Researcher: The target is a DUF6471 domain-containing protein from Pseudomonadota: MDWNKEARRVLRFEMKIREIGYKELLKRLNSIDVTNETERSIASKVSRGTFSAAFFLQCMRAMGVSALDVSGDPVTSVKKNE

The starting binder is an antibody Fv: VH: EVQLQESGPSLVKPSQTLSLTCSVTGDSVTDSDWSWIRKFPGNKLEYMGYISYLGDTYYHPSLKSRISITRDTSKNQYYLQLNSVTTEDTATYYCARGNLDYWGQGTSVTVSS VL: DIVLTQSPATLSVTPGDSVSLSCRASQSIRMLLHWYQQKSHESPRLLIKYANRLESGIPSRFSGSGSGTDFTLSINSVETEDFGMYFCQQSEGDIYTFGGGTKLEIK

Co-folded model of the target and the binder:
């Protein structure tokens, strides 16, 4: 299992269903005083899936995500494709 | 309103390179992601790949060795290049905005001797 | 690739009938499934995004449901303008895939 890919999928899912791109995510991060990012830096961190837990929590707060289900299908779905 | 228009040759010989242009109005090629899709005879759709608004490219694995998607921000255009074509590449080619909400009208390409 | 299987391949109906079209994914795509209509000599038109969100300008007789691997597009009281091809498409991966399509035709 590639846990970096899974981390990317979890963060990307919350972005996709809210239709929040990196430009809007940057705006929301800035609004909660996370000001050390650019569109490129966010895209790079999310793409690699190696972002810190702190960065992840900042993104969840900025998007208004109040709960995550980490027991879901994404890990199982990757195994089924193999 | 966003509009996309494909242009390029309708006939390409086997082993040559297919080159298509998508002209975009109503949006900037640097503000959205941009895709190429093709529809084969028999109504099968294949997503070929996209170029992100940041300029990164993502390609269908089966095409990765032969496909290139690029853009020219000064002309507000993006491009498909498909190398070493065969008759199996005969299809209608569409350009589309990355979330596939706006599509071009399509251009028919035949690969034949 | 995530394979999307649409059924039936062809659905023959009379205007006024209500119909359901099926799309099944080879693995869970959660709700990252989208529906398109393509009429003869036209480009595809987005109808439903994220399984159940009706795109702006699409008549309310269209609706979508499902999550995970099984998805349905429903058309209440088919109108003559609705005949054509219907495709599902997934956006779980970076590279999208489409179903093989369902042809909705007049009986």
């Amino acid at each position: 299992m590639d846990w970096n890919k899974e981390a990317r999928r979890v963060l990307r899912f919350e972005m996709k269903i809210r239709e929040i791109g990196y430009k809007e995510l940057l705006k929301r991060l800035n609004s909660i005083d996370v000001t050390n990012e650019t569109e490129r830096s966010i895209a790079s961190k999310v793409s690699r899936g190696t972002f810190s837990a702190a960065f992840f929590l900042q993104c969840m707060r900025a998007m208004g995500v109040s709960a995550l289900d980490v027991s879901g299908d994404p890990v199982t779905s990757v195994k089924k494709n193999e | 309103e966003v509009q996309l228009q494909e242009s390029g040759p309708s006939l390409v010989k086997p082993s040559q390179t297919l080159s298509l242009t998508c002209s975009v109005t109503g949006d900037s090629v640097t503000d959205s992601d941009w895709s190429w899709i093709r529809k084969f005879p028999g109504n099968k759709l294949e997503y070929m790949g996209y170029i992100s608004y940041l300029g990164d490219t993502y390609y269908h694995p089966s095409l990765k060795s032969r496909i290139s998607i690029t853009r020219d921000t000064s002309k507000n255009q993006y491009y498909l290049q498909l190398n070493s074509v065969t008759t199996e590449d005969t299809a209608t080619y569409y350009c589309a905005r990355g979330n596939l909400d706006y599509w071009g009208q399509g251009t028919s390409v035949t690969v034949s001797s | 690739d995530i394979v999307l299987t649409q059924s039936p391949a062809t659905l023959s109906v009379t205007p006024g009938d209500s119909v359901s079209l099926s799309c099944r994914a080879s693995q869970s795509i959660r709700m990252l499934l989208h529906w398109y209509q393509q009429k003869s000599h036209e480009s595809p038109r987005l109808l439903i995004k994220y399984a159940n969100r009706l795109e702006s300008g699409i008549p309310s007789r269209f609706s979508g449901s499902g999550s995970g691997t099984d998805f349905t597009l429903s058309i209440n009281s088919v109108e003559t303008e609705d005949f054509g091809m219907y495709f599902c498409q997934q956006s779980e991966g970076d590279i999208y895939t489409f179903g093989g399509g369902t042809k909705l035709e007049i009986k």

What is the site like?

Modeller: It is largely helical, with charged residues around hydrophobic Phe13 and Ile17. The light chain meets these and Arg8, Arg9, Lys16 and Glu19, while the heavy chain meets Arg40. Numbering is sequential along each chain, and residues not marked heavy or light are the target's. All structures and binding effects here come from computation, not measurement.

Researcher: Tell me whether swapping light Arg30 to Gln and light Tyr50 to Phe affects binding.

Modeller: It seems to: predicted binding improves. Light Arg30 sits near the like-charged Arg9, whereas neutral Gln hydrogen-bonds to it. Light Phe50 gives up a hydrogen bond to the Lys16 backbone but adds packing on Ile17. The pose also shifts. Charge relief may help, though neither swap is isolated. This becomes the baseline.

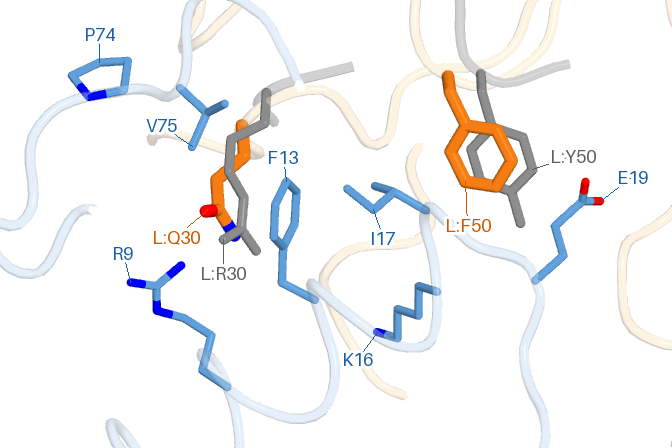
Light Arg30 to Gln and Tyr50 to Phe near Arg9, Phe13, Lys16 and Ile17, with old side chains gray, new ones orange and target residues blue. The close-ups each come from a single predicted structure, whose polar contacts are dashed; the text follows the consensus of the predictions, so the two can differ.

Researcher: Would the light Arg53 to Phe variant outcompete the baseline?

Modeller: No, it is predicted to lose. Arg hydrogen-bonds to the Ile17 backbone. Phe rests against Lys79 instead, and its ring cannot donate that bond, which probably explains the loss.

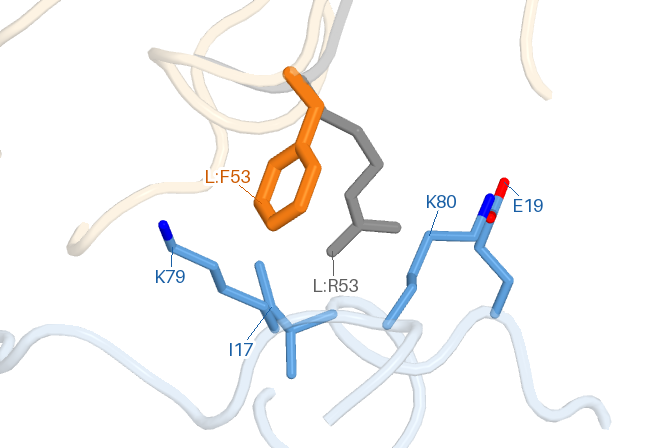
Light Arg53 to Phe, with Ile17 and Lys79.

Researcher: Where does light Leu32 to Lys land?

Modeller: Far below the baseline in the predictions, with no reliable pose. Leu packs against Phe13 and Lys16, so Lys would plausibly put a positive charge in a greasy spot beside another positive charge.

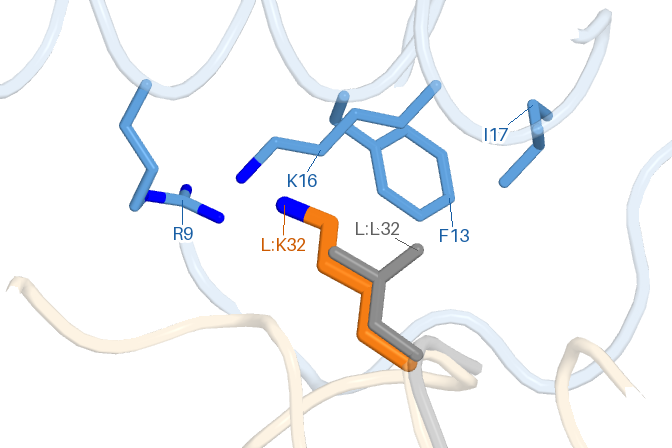
Light Leu32 to Lys, laid onto the baseline pose, with Phe13 and Lys16.

Researcher: Which way would light Phe50 to Gln with light Arg53 to Tyr move binding?

Modeller: Downward, as modelled. Light Gln50 hydrogen-bonds to the Lys16 and Ile17 backbone but stops packing on Lys16 and Glu19. Light Tyr53 leaves Ile17 for Lys80, and light Gln30 loses Arg9. The new bonds apparently cannot cover these losses.

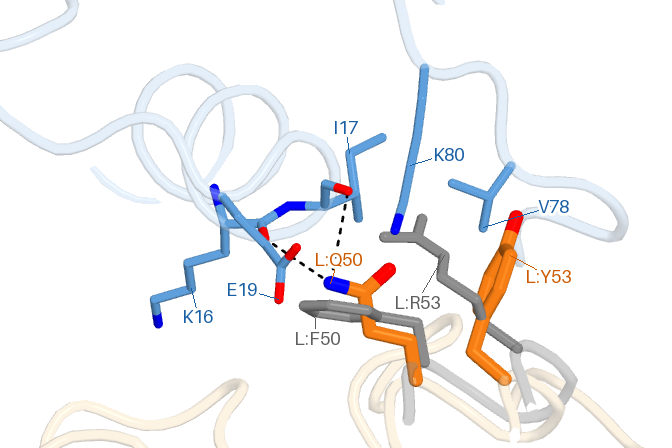
Light Phe50 to Gln and Arg53 to Tyr, with Lys16, Ile17, Glu19 and Lys80.

Researcher: Does heavy Leu54 to Asn with light Leu32 to Met affect binding?

Modeller: Predicted binding weakens sharply, and no pose is convincing. Heavy Leu54 packs on Arg40, and light Leu32 on Phe13 and Lys16. Asn is polar and Met more flexible, so either could loosen that packing.

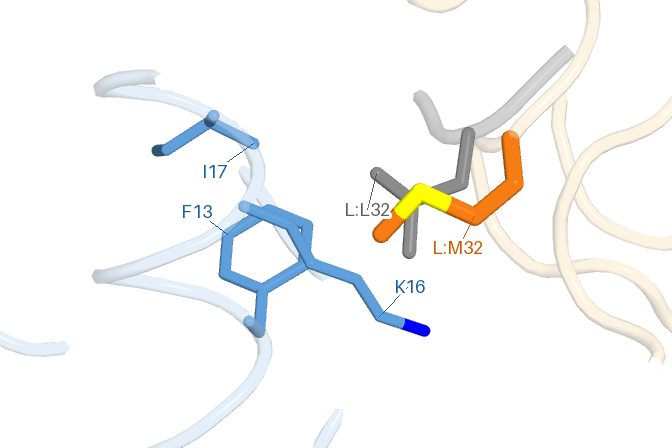
Light Leu32 to Met, with Phe13, Lys16 and Ile17.

Researcher: Would light Glu92 to Leu beat the baseline?

Modeller: No, it is expected to lose. The backbone bond to Lys16 survives, but the salt bridge to Arg9 goes, as do hydrogen bonds from light Gln30 to Arg9 and heavy Tyr53 to Glu39. An acid seems to suit this spot.

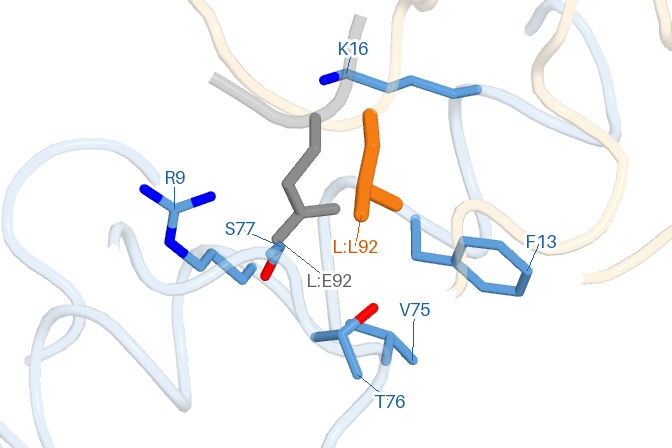
Light Glu92 to Leu, with Arg9 and Lys16.

Researcher: Where does heavy Tyr53 to Gly land?

Modeller: Above the baseline in the predictions, and it takes over. Tyr packs on Tyr22 and hydrogen-bonds to Glu39 and the Lys23 backbone; Gly makes no lasting contact. Heavy Leu54 gains packing on Glu39, and light Lys49 on Glu19. Perhaps the loop settles better without the ring, but the contacts alone don't explain the gain.

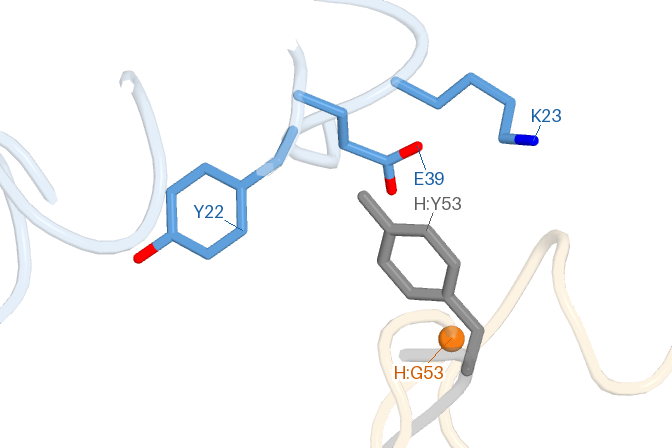
Heavy Tyr53 to Gly, with Tyr22, Lys23 and Glu39.

Researcher: In what direction would heavy Leu54 to Phe with light Ser91 to Ala move binding?

Modeller: Downward, by prediction. Heavy Phe54 keeps the packing on Glu39 and Arg40 and the backbone bond to Arg40. Light Ala91 keeps its backbone bond to Lys16. Light Lys49 loses its packing on Glu19, but little else accounts for the drop.

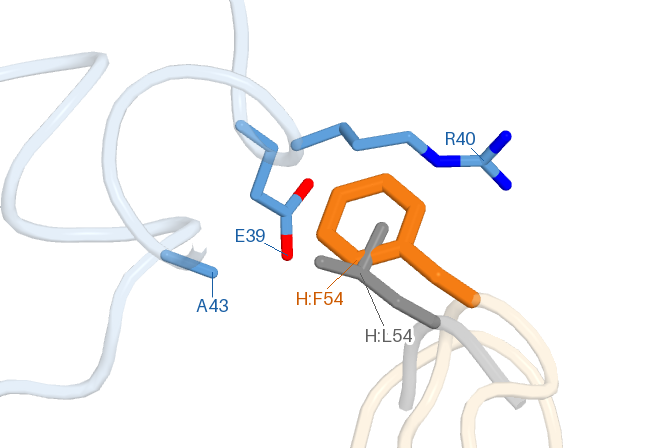
Heavy Leu54 to Phe, with Glu39, Arg40 and Ala43.

Researcher: Tell me whether heavy Leu54 to Phe alone affects binding.

Modeller: It seems to: computed binding weakens. The ring keeps Leu's contacts and even reaches Ala43, so touching more of the target is no guarantee of a better fit.

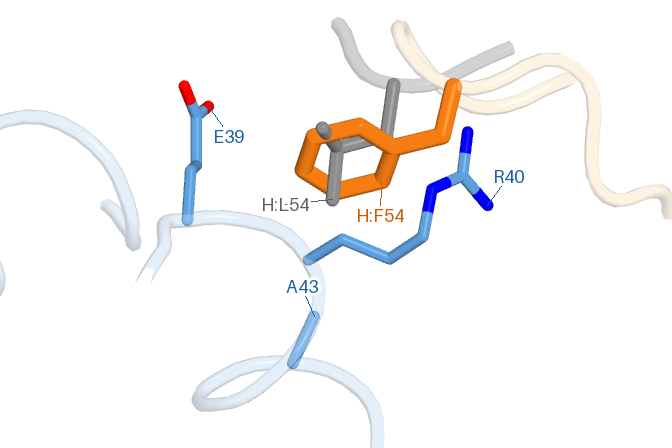
Heavy Leu54 to Phe alone, with Glu39, Arg40 and Ala43.

Researcher: Would light Lys49 to His with light Arg53 to Phe outcompete the baseline?

Modeller: No, it is predicted to lose heavily, with no dependable pose. Light Lys49, a framework residue, forms a salt bridge with Glu19 that shorter, mostly neutral His is unlikely to keep. That probably compounds the loss of light Arg53's bond to Ile17.

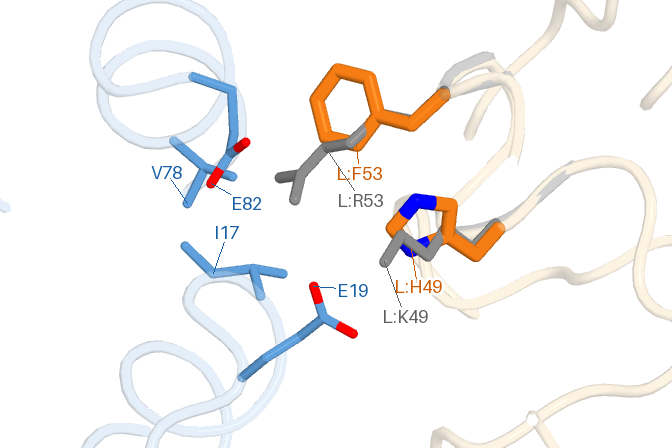
Light Lys49 to His and Arg53 to Phe, laid onto the baseline pose, with Ile17 and Glu19.

Researcher: Where does light Glu55 to Leu with light Ser91 to Ala land?

Modeller: On par, as modelled, so the baseline stays. Light position 55 has no steady hold on the target either way, and light position 91 bonds to Lys16 through its backbone, which Ala preserves.

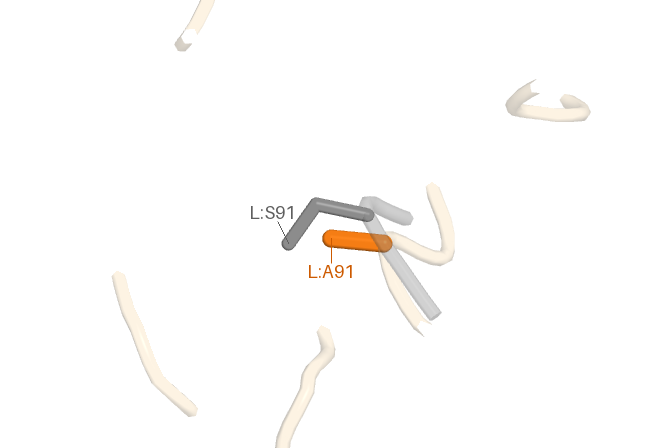
Light Ser91 to Ala, with no target residue close enough to draw.

Researcher: Which way would heavy Gly53 to Asp with heavy Leu54 to Phe move binding?

Modeller: Neither; the prediction stays put, as does the baseline. Asp brings a like charge near Glu39, while Phe keeps Leu's contacts. Phe alone does worse, so its cost seems to depend on its neighbour, for reasons the contacts don't show.

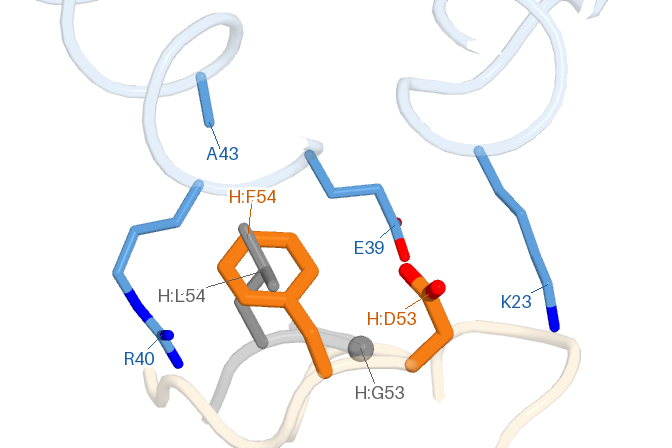
Heavy Gly53 to Asp and Leu54 to Phe, with Lys23, Glu39 and Arg40.

Researcher: Does heavy Asp56 to Gly affect binding?

Modeller: Predicted binding weakens greatly. The salt bridge to Arg40 disappears, and so does heavy Leu54's backbone bond to it. The acid probably holds Arg40 in place for both.

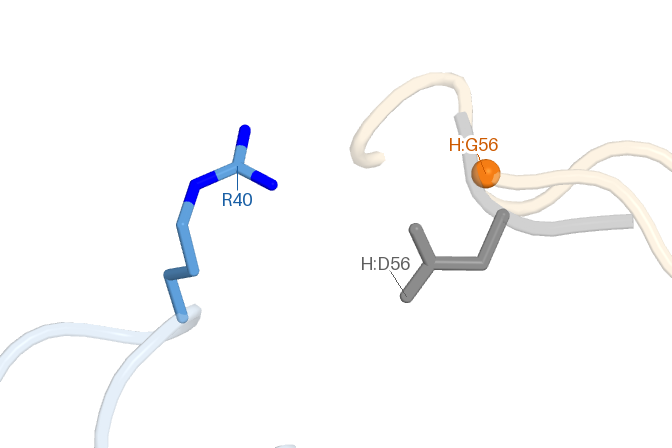
Heavy Asp56 to Gly, with Arg40.

Researcher: Would light Met31 to Leu with light Phe50 to Tyr beat the baseline?

Modeller: Plausibly not; they are predicted to be evenly matched, so neither swap is kept. Leu retains Phe13 and Ile17 but loses Val75 and Val78. Tyr restores the bond to the Lys16 backbone, while light Lys49 stops packing on Glu19. Gains and losses may cancel.

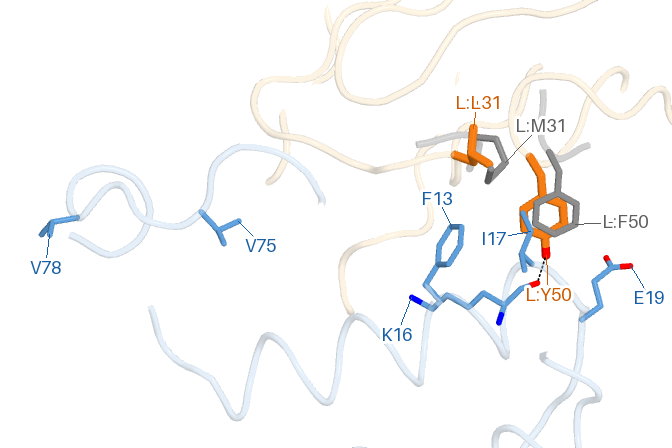
Light Met31 to Leu and Phe50 to Tyr, with Phe13, Lys16, Ile17 and Val75.

Researcher: Where does light Met31 to Leu with light Glu92 to Asp land?

Modeller: Above the baseline in the predictions, and it takes its place. Leu leaves Phe13 and Val78, packing on Ile17 and the loop residues Val75, Thr76 and Ser77. In the outgoing baseline, light Glu92 only makes a backbone bond to Lys16; shorter Asp trades that for a salt bridge to Arg9. Light Ser28 adds a backbone bond to Arg9. A better grip on Arg9 may help, but the credit belongs to the pair.

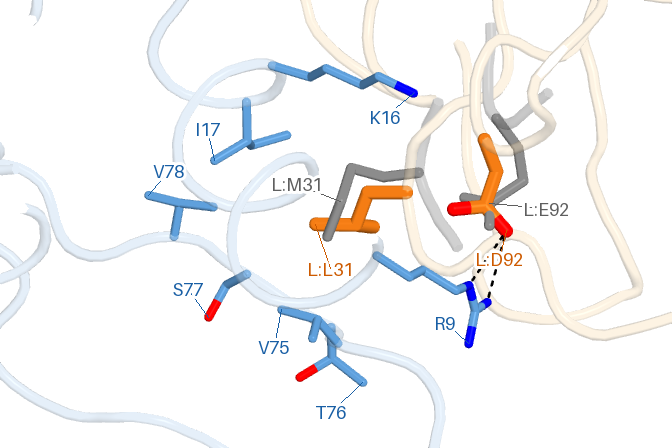
Light Met31 to Leu and Glu92 to Asp, with Arg9, Ile17, Val75, Thr76 and Ser77.

Researcher: In what direction would light Leu31 to Trp move binding?

Modeller: Downward, as computed. Trp touches Phe13 but gives up Ile17 and the loop, suggesting it is too bulky for Leu's niche.

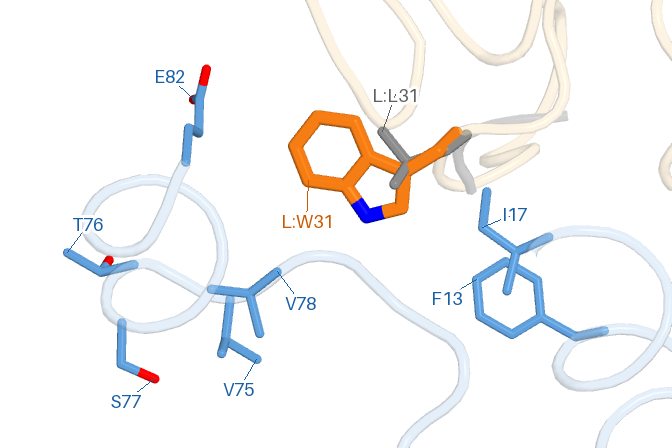
Light Leu31 to Trp, with Phe13, Ile17, Val75 and Thr76.

Researcher: Tell me whether heavy Asp56 to Gly with light Phe50 to Val affects binding.

Modeller: Predicted binding weakens. Both bonds to Arg40 go again, and smaller Val reaches Ile17 but not Lys16 or Glu19. Light Arg53 gains a salt bridge to Glu19, which may soften the loss.

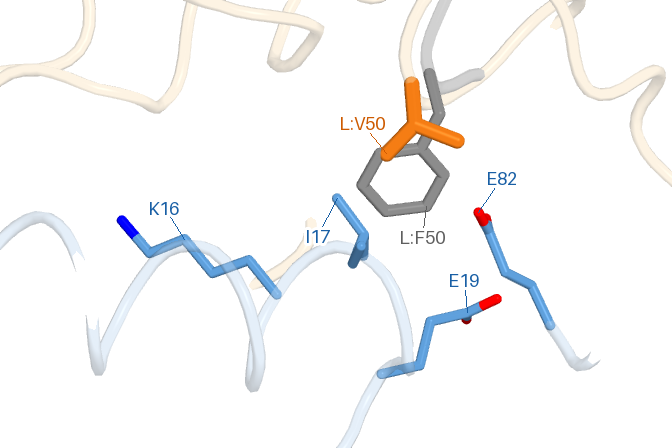
Light Phe50 to Val, with Lys16, Ile17 and Glu19.

Researcher: Would light Ser91 to Lys outcompete the baseline?

Modeller: No, it is expected to lose. The backbone bond to Lys16 persists, so the contacts give no explanation. Extra bulk or positive charge near Lys16 may be unwelcome.

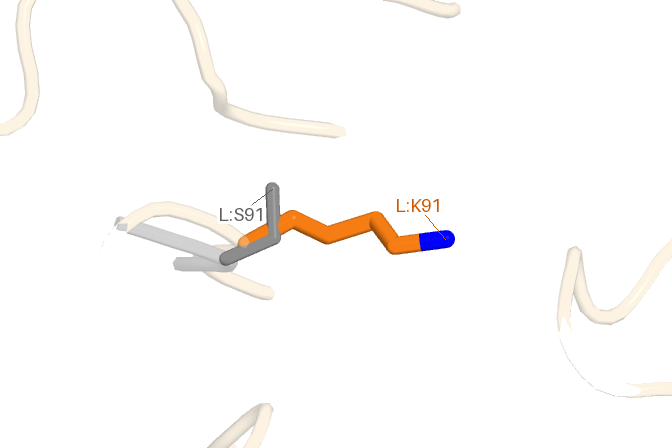
Light Ser91 to Lys, with no target residue close enough to draw.

Researcher: Which design is best overall?

Modeller: The one carrying heavy Tyr53 to Gly and light Arg30 to Gln, Met31 to Leu, Tyr50 to Phe and Glu92 to Asp. Its interface is modelled with confidence, and it is predicted to bind far better than the start: VH: EVQLQESGPSLVKPSQTLSLTCSVTGDSVTDSDWSWIRKFPGNKLEYMGYISGLGDTYYHPSLKSRISITRDTSKNQYYLQLNSVTTEDTATYYCARGNLDYWGQGTSVTVSS VL: DIVLTQSPATLSVTPGDSVSLSCRASQSIQLLLHWYQQKSHESPRLLIKFANRLESGIPSRFSGSGSGTDFTLSINSVETEDFGMYFCQQSDGDIYTFGGGTKLEIK

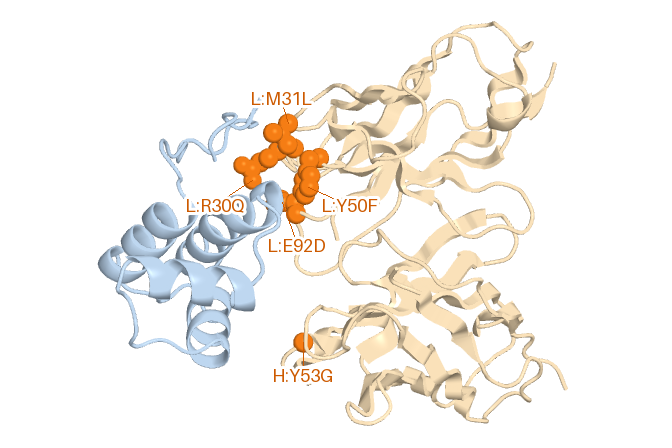
The final complex, with the target pale blue, the binder pale orange and the changed side chains as orange spheres.

Researcher: What does this target want from a binder?

Modeller: The predictions favor acids facing its arginines: heavy Asp56 at Arg40, light Asp92 at Arg9 and light Asp94 at Arg8, though that last one is never varied. Around Phe13, Lys16 and Ile17, they favor Leu at light 32, a medium hydrophobic side chain at light 31, Phe or Tyr at light 50, and probably a neutral residue at light 30. They also favor keeping light Lys49 for Glu19, light Arg53 for the Ile17 backbone, and heavy Leu54 against Arg40 with Gly before it. They argue against removing heavy Asp56, placing Lys at light 32 or 91, and putting aromatic rings at light 31 or 53.